Side chain replacements in a minibinder against a Pseudoalteromonas HEPN protein

A lone tryptophan stood out in the binding site on the target, a HEPN domain-containing protein from Pseudoalteromonas. The rest of this helical surface mixed histidines with nonpolar, polar and charged side chains.

Target sequence: MISSQKQPHSDLLYLDQALSPWQSNIMQGNYAFEQGALLEARDKYLLAKTLADHLLQQFLYAQINNTVIHAIEHCIPALVVASHNLADTYIAMQQPENACKWLCEVHLTLSSLIKHTHYDIQKVSKHHYIKTSSELVSFARRYHFLPELIEQVNFCLCSKDSTNSLLH

Starting sequence of the 63-residue minibinder: EEYNFDFDSDDDDAFDWEGYFELLRRVEGDDLADYFREKLESGVYSPEFMKFFARRYVSPEDL

Predicted starting complex, target first:
């Protein structure tokens, strides 16, 4: 019996190992999506998103150093890609309500991170925030005939500004 | 002008990164294109890792 269940779980020392399951899930999700196996694609992209989110949170609470910064710089695009691929899968499944949920969730995560005090974390967050913003705008254009979703998108996009845009 | 990128290729040396950054600059603007180029050139992002998200930042509709 191998007793390796007590292996260290230091995410700072195992970034490449930690991201390998993310890469595998993205690749498997991409293959499933191309084959029309949308339930499998959804499941793989959700696993990738959950992993990227967990890793991002672990590194955000770690003591800041160059290794942690590099890890965060990988986890942010990893989270964005998985979330947007998941949303694309829900769109293909004709479930735009679920797509909207996941597009908004990742945008709100980035909205919090663009306010981070560390310059490098703020910088990577701002660059990917541009993409999460544009993806929500594109979604709203596609589903302009669904006012409930447009309201959700607008609320999500306005969350970084205080409440002044909510008073007409 | 059309761009033809093979994001799924195993041959990282064959990928046209200069063409990719030219398109990215047109679609998403100077700041994002400069940031991705900086991360690729500095080695923070490997070409393999960057290809996982690079396609998403330039869609076929933008070509």

All structures and outcomes here were computed with a structure prediction model, not measured, and real binding may differ. Each candidate made one replacement in the parent, meaning the best design up to that point.

The first candidate changed Y to S at position 35, in the binder's second helix, and was predicted to impair binding severely. The tyrosine had rested against target residues K123, V124 and H127, and with serine the binder could not be placed reliably. Serine was probably too small to cover that surface.

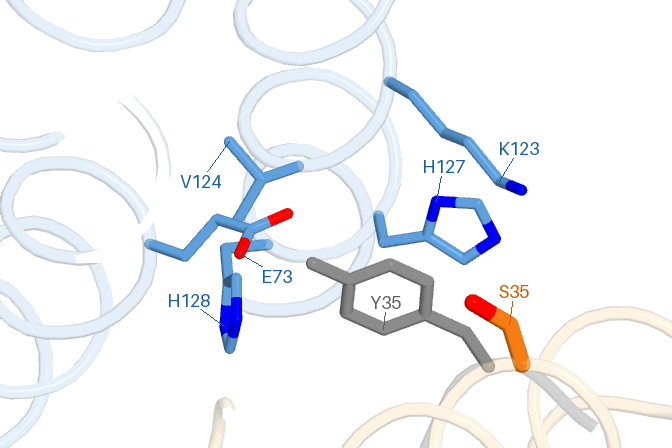
Y to S at position 35, laid onto the parent's pose, with the old side chain gray, the new one orange and target residues, including K123, V124 and H127, blue. Here and below, any dashes link polar atoms that lie close in one sampled model; some don't hold up in repeat predictions, and the text doesn't count them.

Replacing Y with T at position 57, in the third helix, was predicted to be very harmful. The tyrosine had hydrogen bonded to target H128 and lain against both it and K131. No dependable arrangement emerged with threonine, which suggested that a hydroxyl without the ring's reach and surface was not enough.

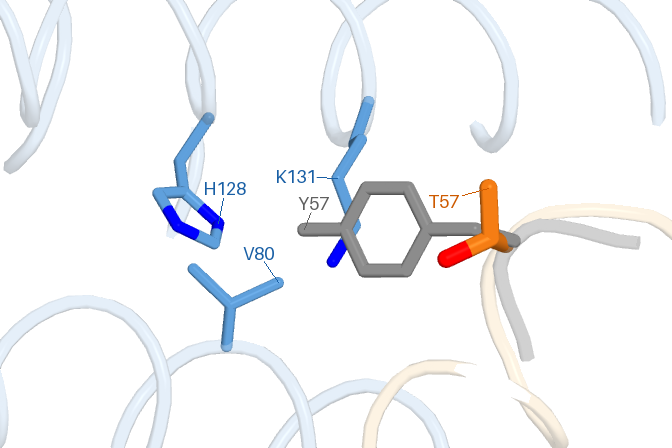
Y to T at position 57, beside target V80, H128 and K131.

S to R at position 59, in the loop after the third helix, was predicted to improve binding. Serine had made no lasting contact, whereas arginine formed salt bridges with target D88 and E135. A long, positive side chain plausibly suited this acidic pair. Elsewhere, binder E28, L32 and Y45 gained contacts with target S134, I130 and H128, respectively, while binder F49 left target W22 and binder R56 lost hydrogen bonds to target N85 and K131. This candidate became the parent.

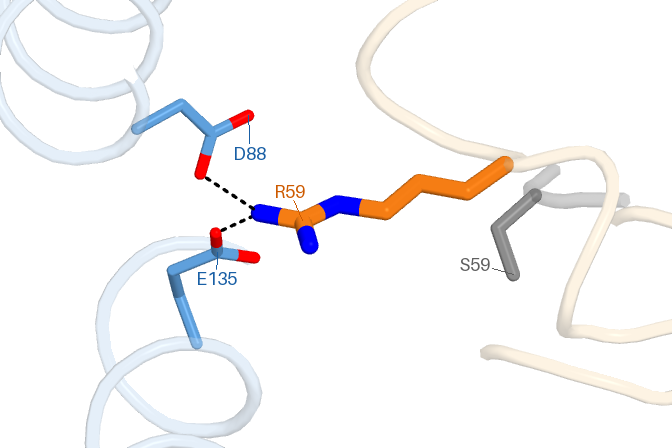
S to R at position 59, with target D88 and E135.

With F to P at position 53, in the third helix, predicted binding was greatly impaired. Phenylalanine had covered target P77 and V81, but proline only grazed V81. The binder shifted, and its E28, L32 and Y35 lost contacts. Proline lacks the backbone hydrogen that a helix relies on, so it may have distorted the helix as well as removing nonpolar surface.

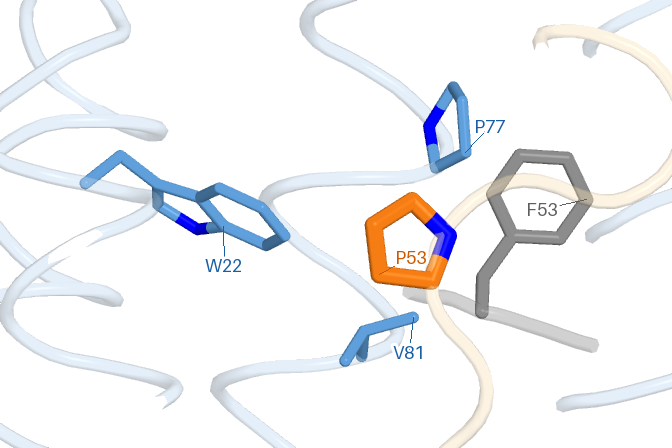
F to P at position 53, near target W22, P77 and V81.

The next candidate, R to H at position 56 in the same helix, was predicted to impair binding sharply. Arginine had lain along target V81 and H84 and formed salt bridges with D88 and E135. Histidine left the binder's placement uncertain. Being shorter and mostly uncharged, it presumably could not serve the acidic pair.

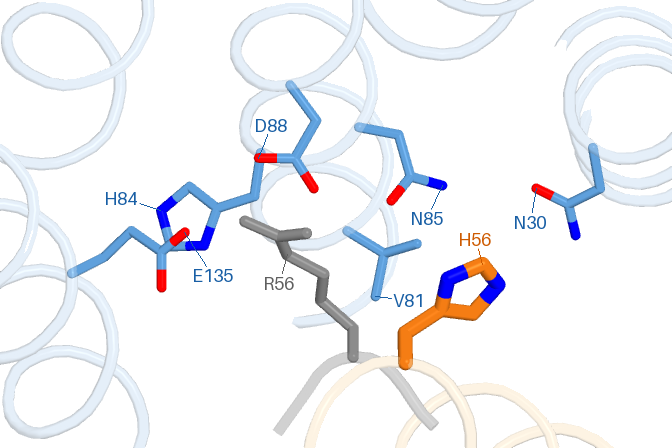
R to H at position 56, overlaid on the parent's pose near target V81, H84, D88 and E135.

Changing E to Y at position 38, in the second helix, was predicted to do considerable harm. In this parent the glutamate formed a salt bridge with target K123, while tyrosine found no regular partner. The contacts that binder E28, L32 and Y45 had gained alongside R59 also disappeared. Losing the charge pair may have loosened the wider fit.

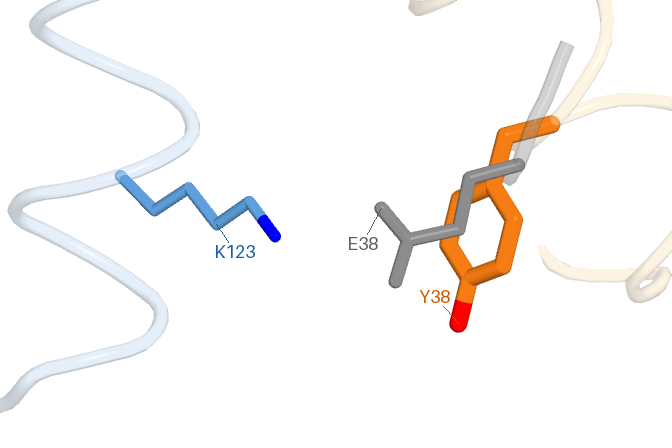
E to Y at position 38, next to target K123.

F to L at position 36, also in the second helix, was predicted to be helpful. Phenylalanine had leaned on target H128, which leucine scarcely reached. Meanwhile binder F49 regained target W22, and binder Y57 added a backbone hydrogen bond to target K131, although binder R56 came close to that lysine's like charge. The local contact did not explain the gain, but a smaller side chain may have let its neighbours settle. The new parent carried both L36 and R59.

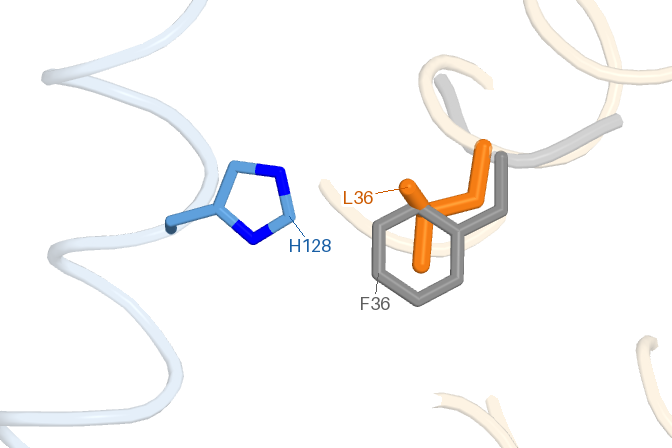
F to L at position 36, beside target H128.

One residue earlier, Y to L at position 35 was predicted to be highly harmful. Leucine kept none of the tyrosine's packing against target K123, V124 and H127. The binder moved, separating its Y45 from target P77 and its F49 from target W22. Taken with the serine result, this suggested that the patch needed the length and broad face of a ring, beyond simple nonpolar character.

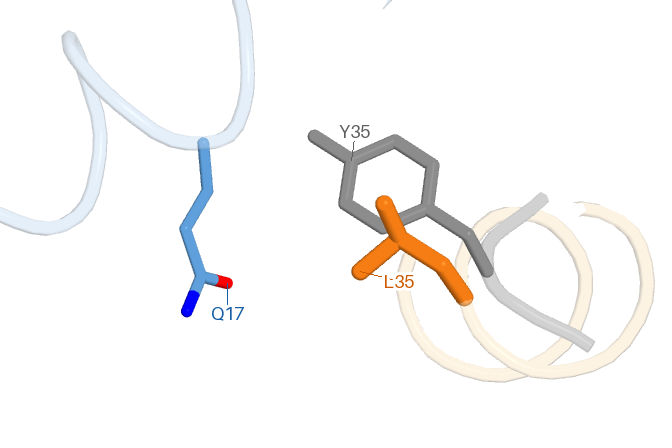
Y to L at position 35, with the parent laid onto the new pose and target Q17 shown.

In the loop between the second and third helices, Y to E at position 45 was predicted to impair binding heavily. Tyrosine had nestled against target E73, H74 and P77, with hydrogen bonds to H128 and the backbone of E73. The glutamate version yielded no trustworthy complex. Loss of the ring was a likely cause, perhaps compounded by repulsion from E73.

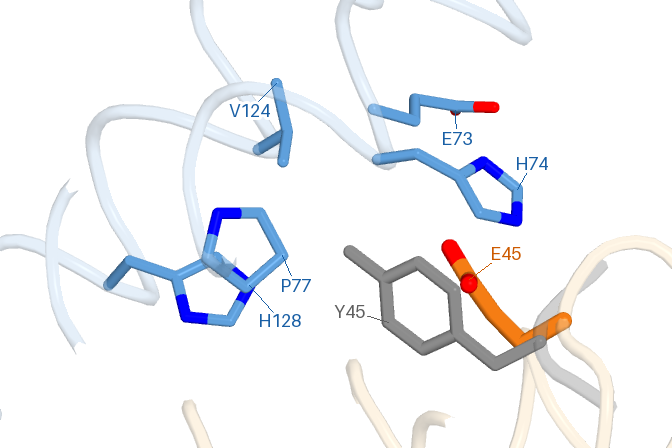
Y to E at position 45, overlaid on the parent's pose among target E73, H74, P77 and H128.

Predicted binding improved with F to I at position 53. In the parent, phenylalanine touched target P77, V81 and H128, and isoleucine retained only P77. Binder Y45 lost its own contact with that proline, but binder R55 now met target N30 and formed a salt bridge with E34. Unlike a proline at position 53, isoleucine could preserve the helical backbone, and its compact shape may have let the helix seat better. I53 joined L36 and R59 in the parent.

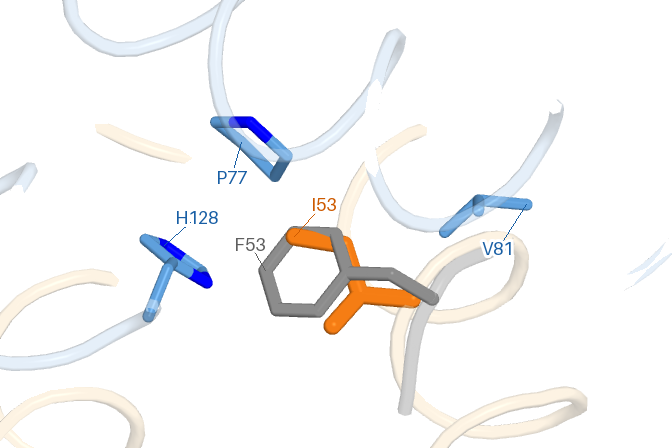
F to I at position 53, with target P77, V81 and H128.

E to L at position 28, in the first helix, was predicted to be harmless but no help. Glutamate's salt bridge to target K131 and hydrogen bond to S134 gave way to leucine packing against K131, and binder R59 lost its bridge to target E135. Lysine offers both a charged tip and a nonpolar stem, which may explain why either partner served. The parent kept E28.

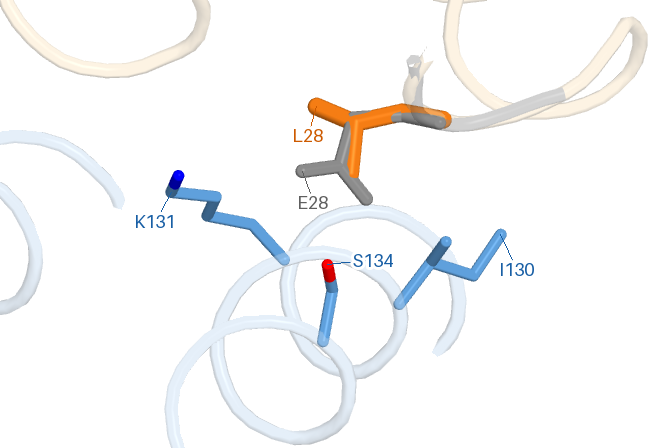
E to L at position 28, near target I130, K131 and S134.

The candidate with R to F at position 56 was predicted to bind far less well. The ring lay against target V80, V81, H84 and K131 but could not replace arginine's salt bridges to D88 and E135. Binder E28 and I53 gained contacts, while its L32, Y45 and Y57 lost some. As with histidine, the likely lesson was that a ring could not stand in for a far-reaching positive charge.

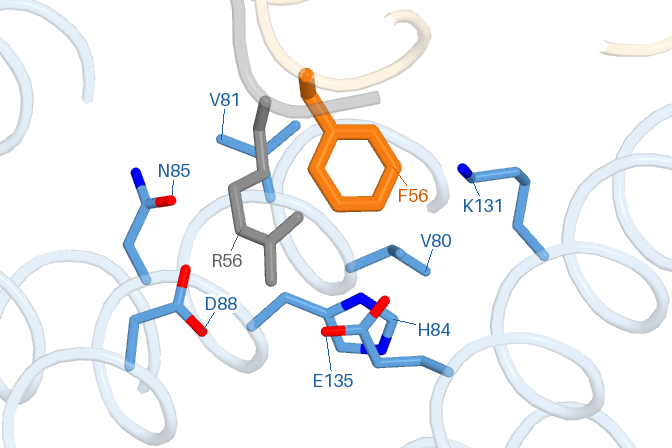
R to F at position 56, among target V80, V81, H84, D88, K131 and E135.

V to L at position 44, in the loop before the third helix, left predicted binding about the same. Leucine kept valine's backbone hydrogen bond to target H74 and added packing against H70, E73 and H74, while binder Y45 lost its hydrogen bond to target H128. The changes may have offset each other, and the replacement was not carried forward.

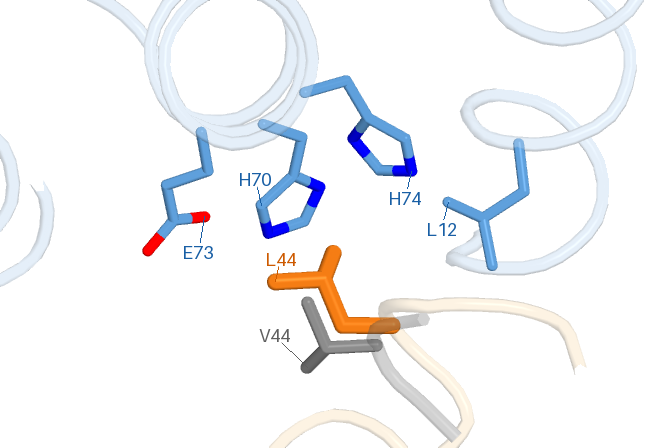
V to L at position 44, beside target H70, E73 and H74.

V to I at position 44 was predicted to be neutral too. The backbone bond to target H74 persisted, and isoleucine reached H70. Binder R56 gained a hydrogen bond to target N85 and drew away from K131, while binder R55 and R59 lost contacts with target N30 and E135, respectively. The backbone bond, shared by all three residues at position 44, seemed to matter more than extra bulk. Valine stayed.

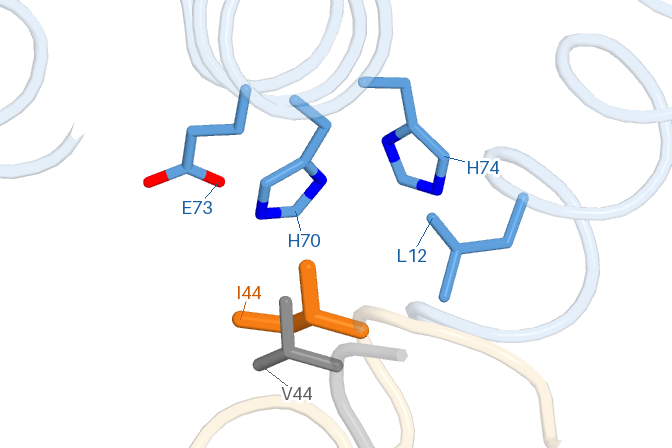
V to I at position 44, beside target H70, E73 and H74.

For Y to R at position 45, the prediction was a large impairment of binding. Tyrosine had packed against target E73 and H74 and hydrogen bonded to H128 and the E73 backbone. Arginine gave no well-defined placement, although its charge complemented E73. Since both charges fared badly here, the tyrosine's shape and hydrogen bonding were probably what counted.

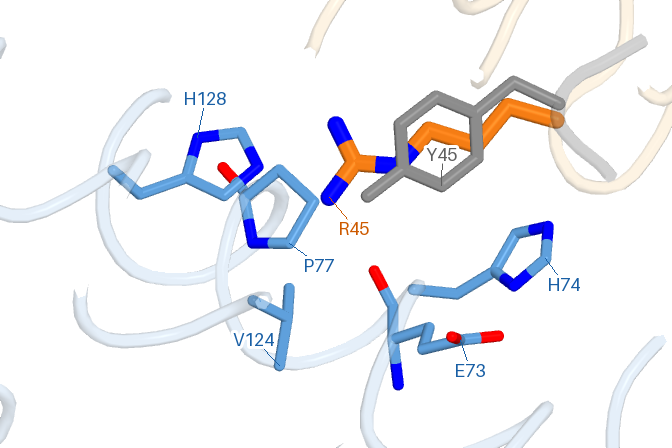
Y to R at position 45, overlaid on the parent's pose among target E73, H74, P77 and H128.

Replacing F with N at position 52, in the third helix, was predicted to be harmless. Phenylalanine had spread across target W22, Q23, I26 and M27. Asparagine still touched W22 and hydrogen bonded to Q23, which may have compensated for the smaller nonpolar contact. With no clear gain, the parent kept F52.

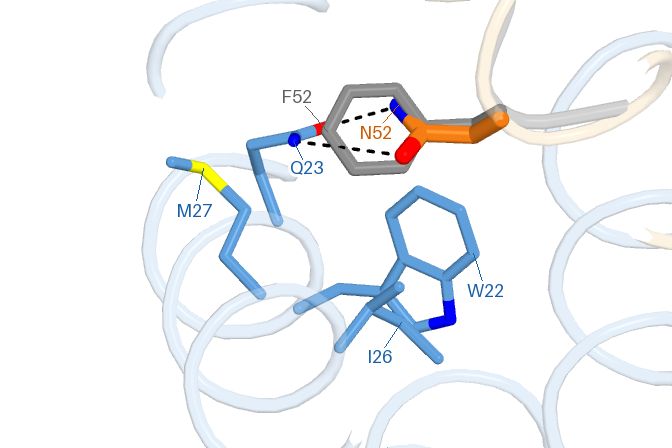
F to N at position 52, with target W22, Q23, I26 and M27.

The best design overall combined F to L at position 36, F to I at position 53 and S to R at position 59, and was predicted to bind far better than the start.

Final sequence: EEYNFDFDSDDDDAFDWEGYFELLRRVEGDDLADYLREKLESGVYSPEFMKFIARRYVRPEDL

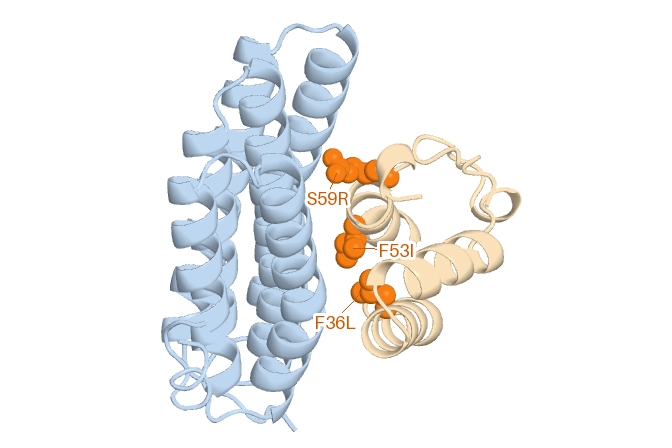
The whole final complex, with the target pale blue, the binder pale orange and the side chains that differ from the start as orange spheres.

Against this target, the predictions favored tyrosines at binder positions 35, 45 and 57. The first covered target K123, V124 and H127, the second sat against E73 and H74, and the third engaged V80, H128 and K131. They also favored arginines at binder positions 56 and 59, facing target D88 and E135, and glutamate over tyrosine at binder position 38. At binder positions 36 and 53, leucine and isoleucine were preferred to phenylalanine despite touching less of the target. Binder positions 28, 44 and 52 tolerated the alternatives tried and looked the most open to variation. The changes to avoid, on these predictions, were nonaromatic substitutes for the three tyrosines, rings in place of the binder's R56, and proline within its third helix.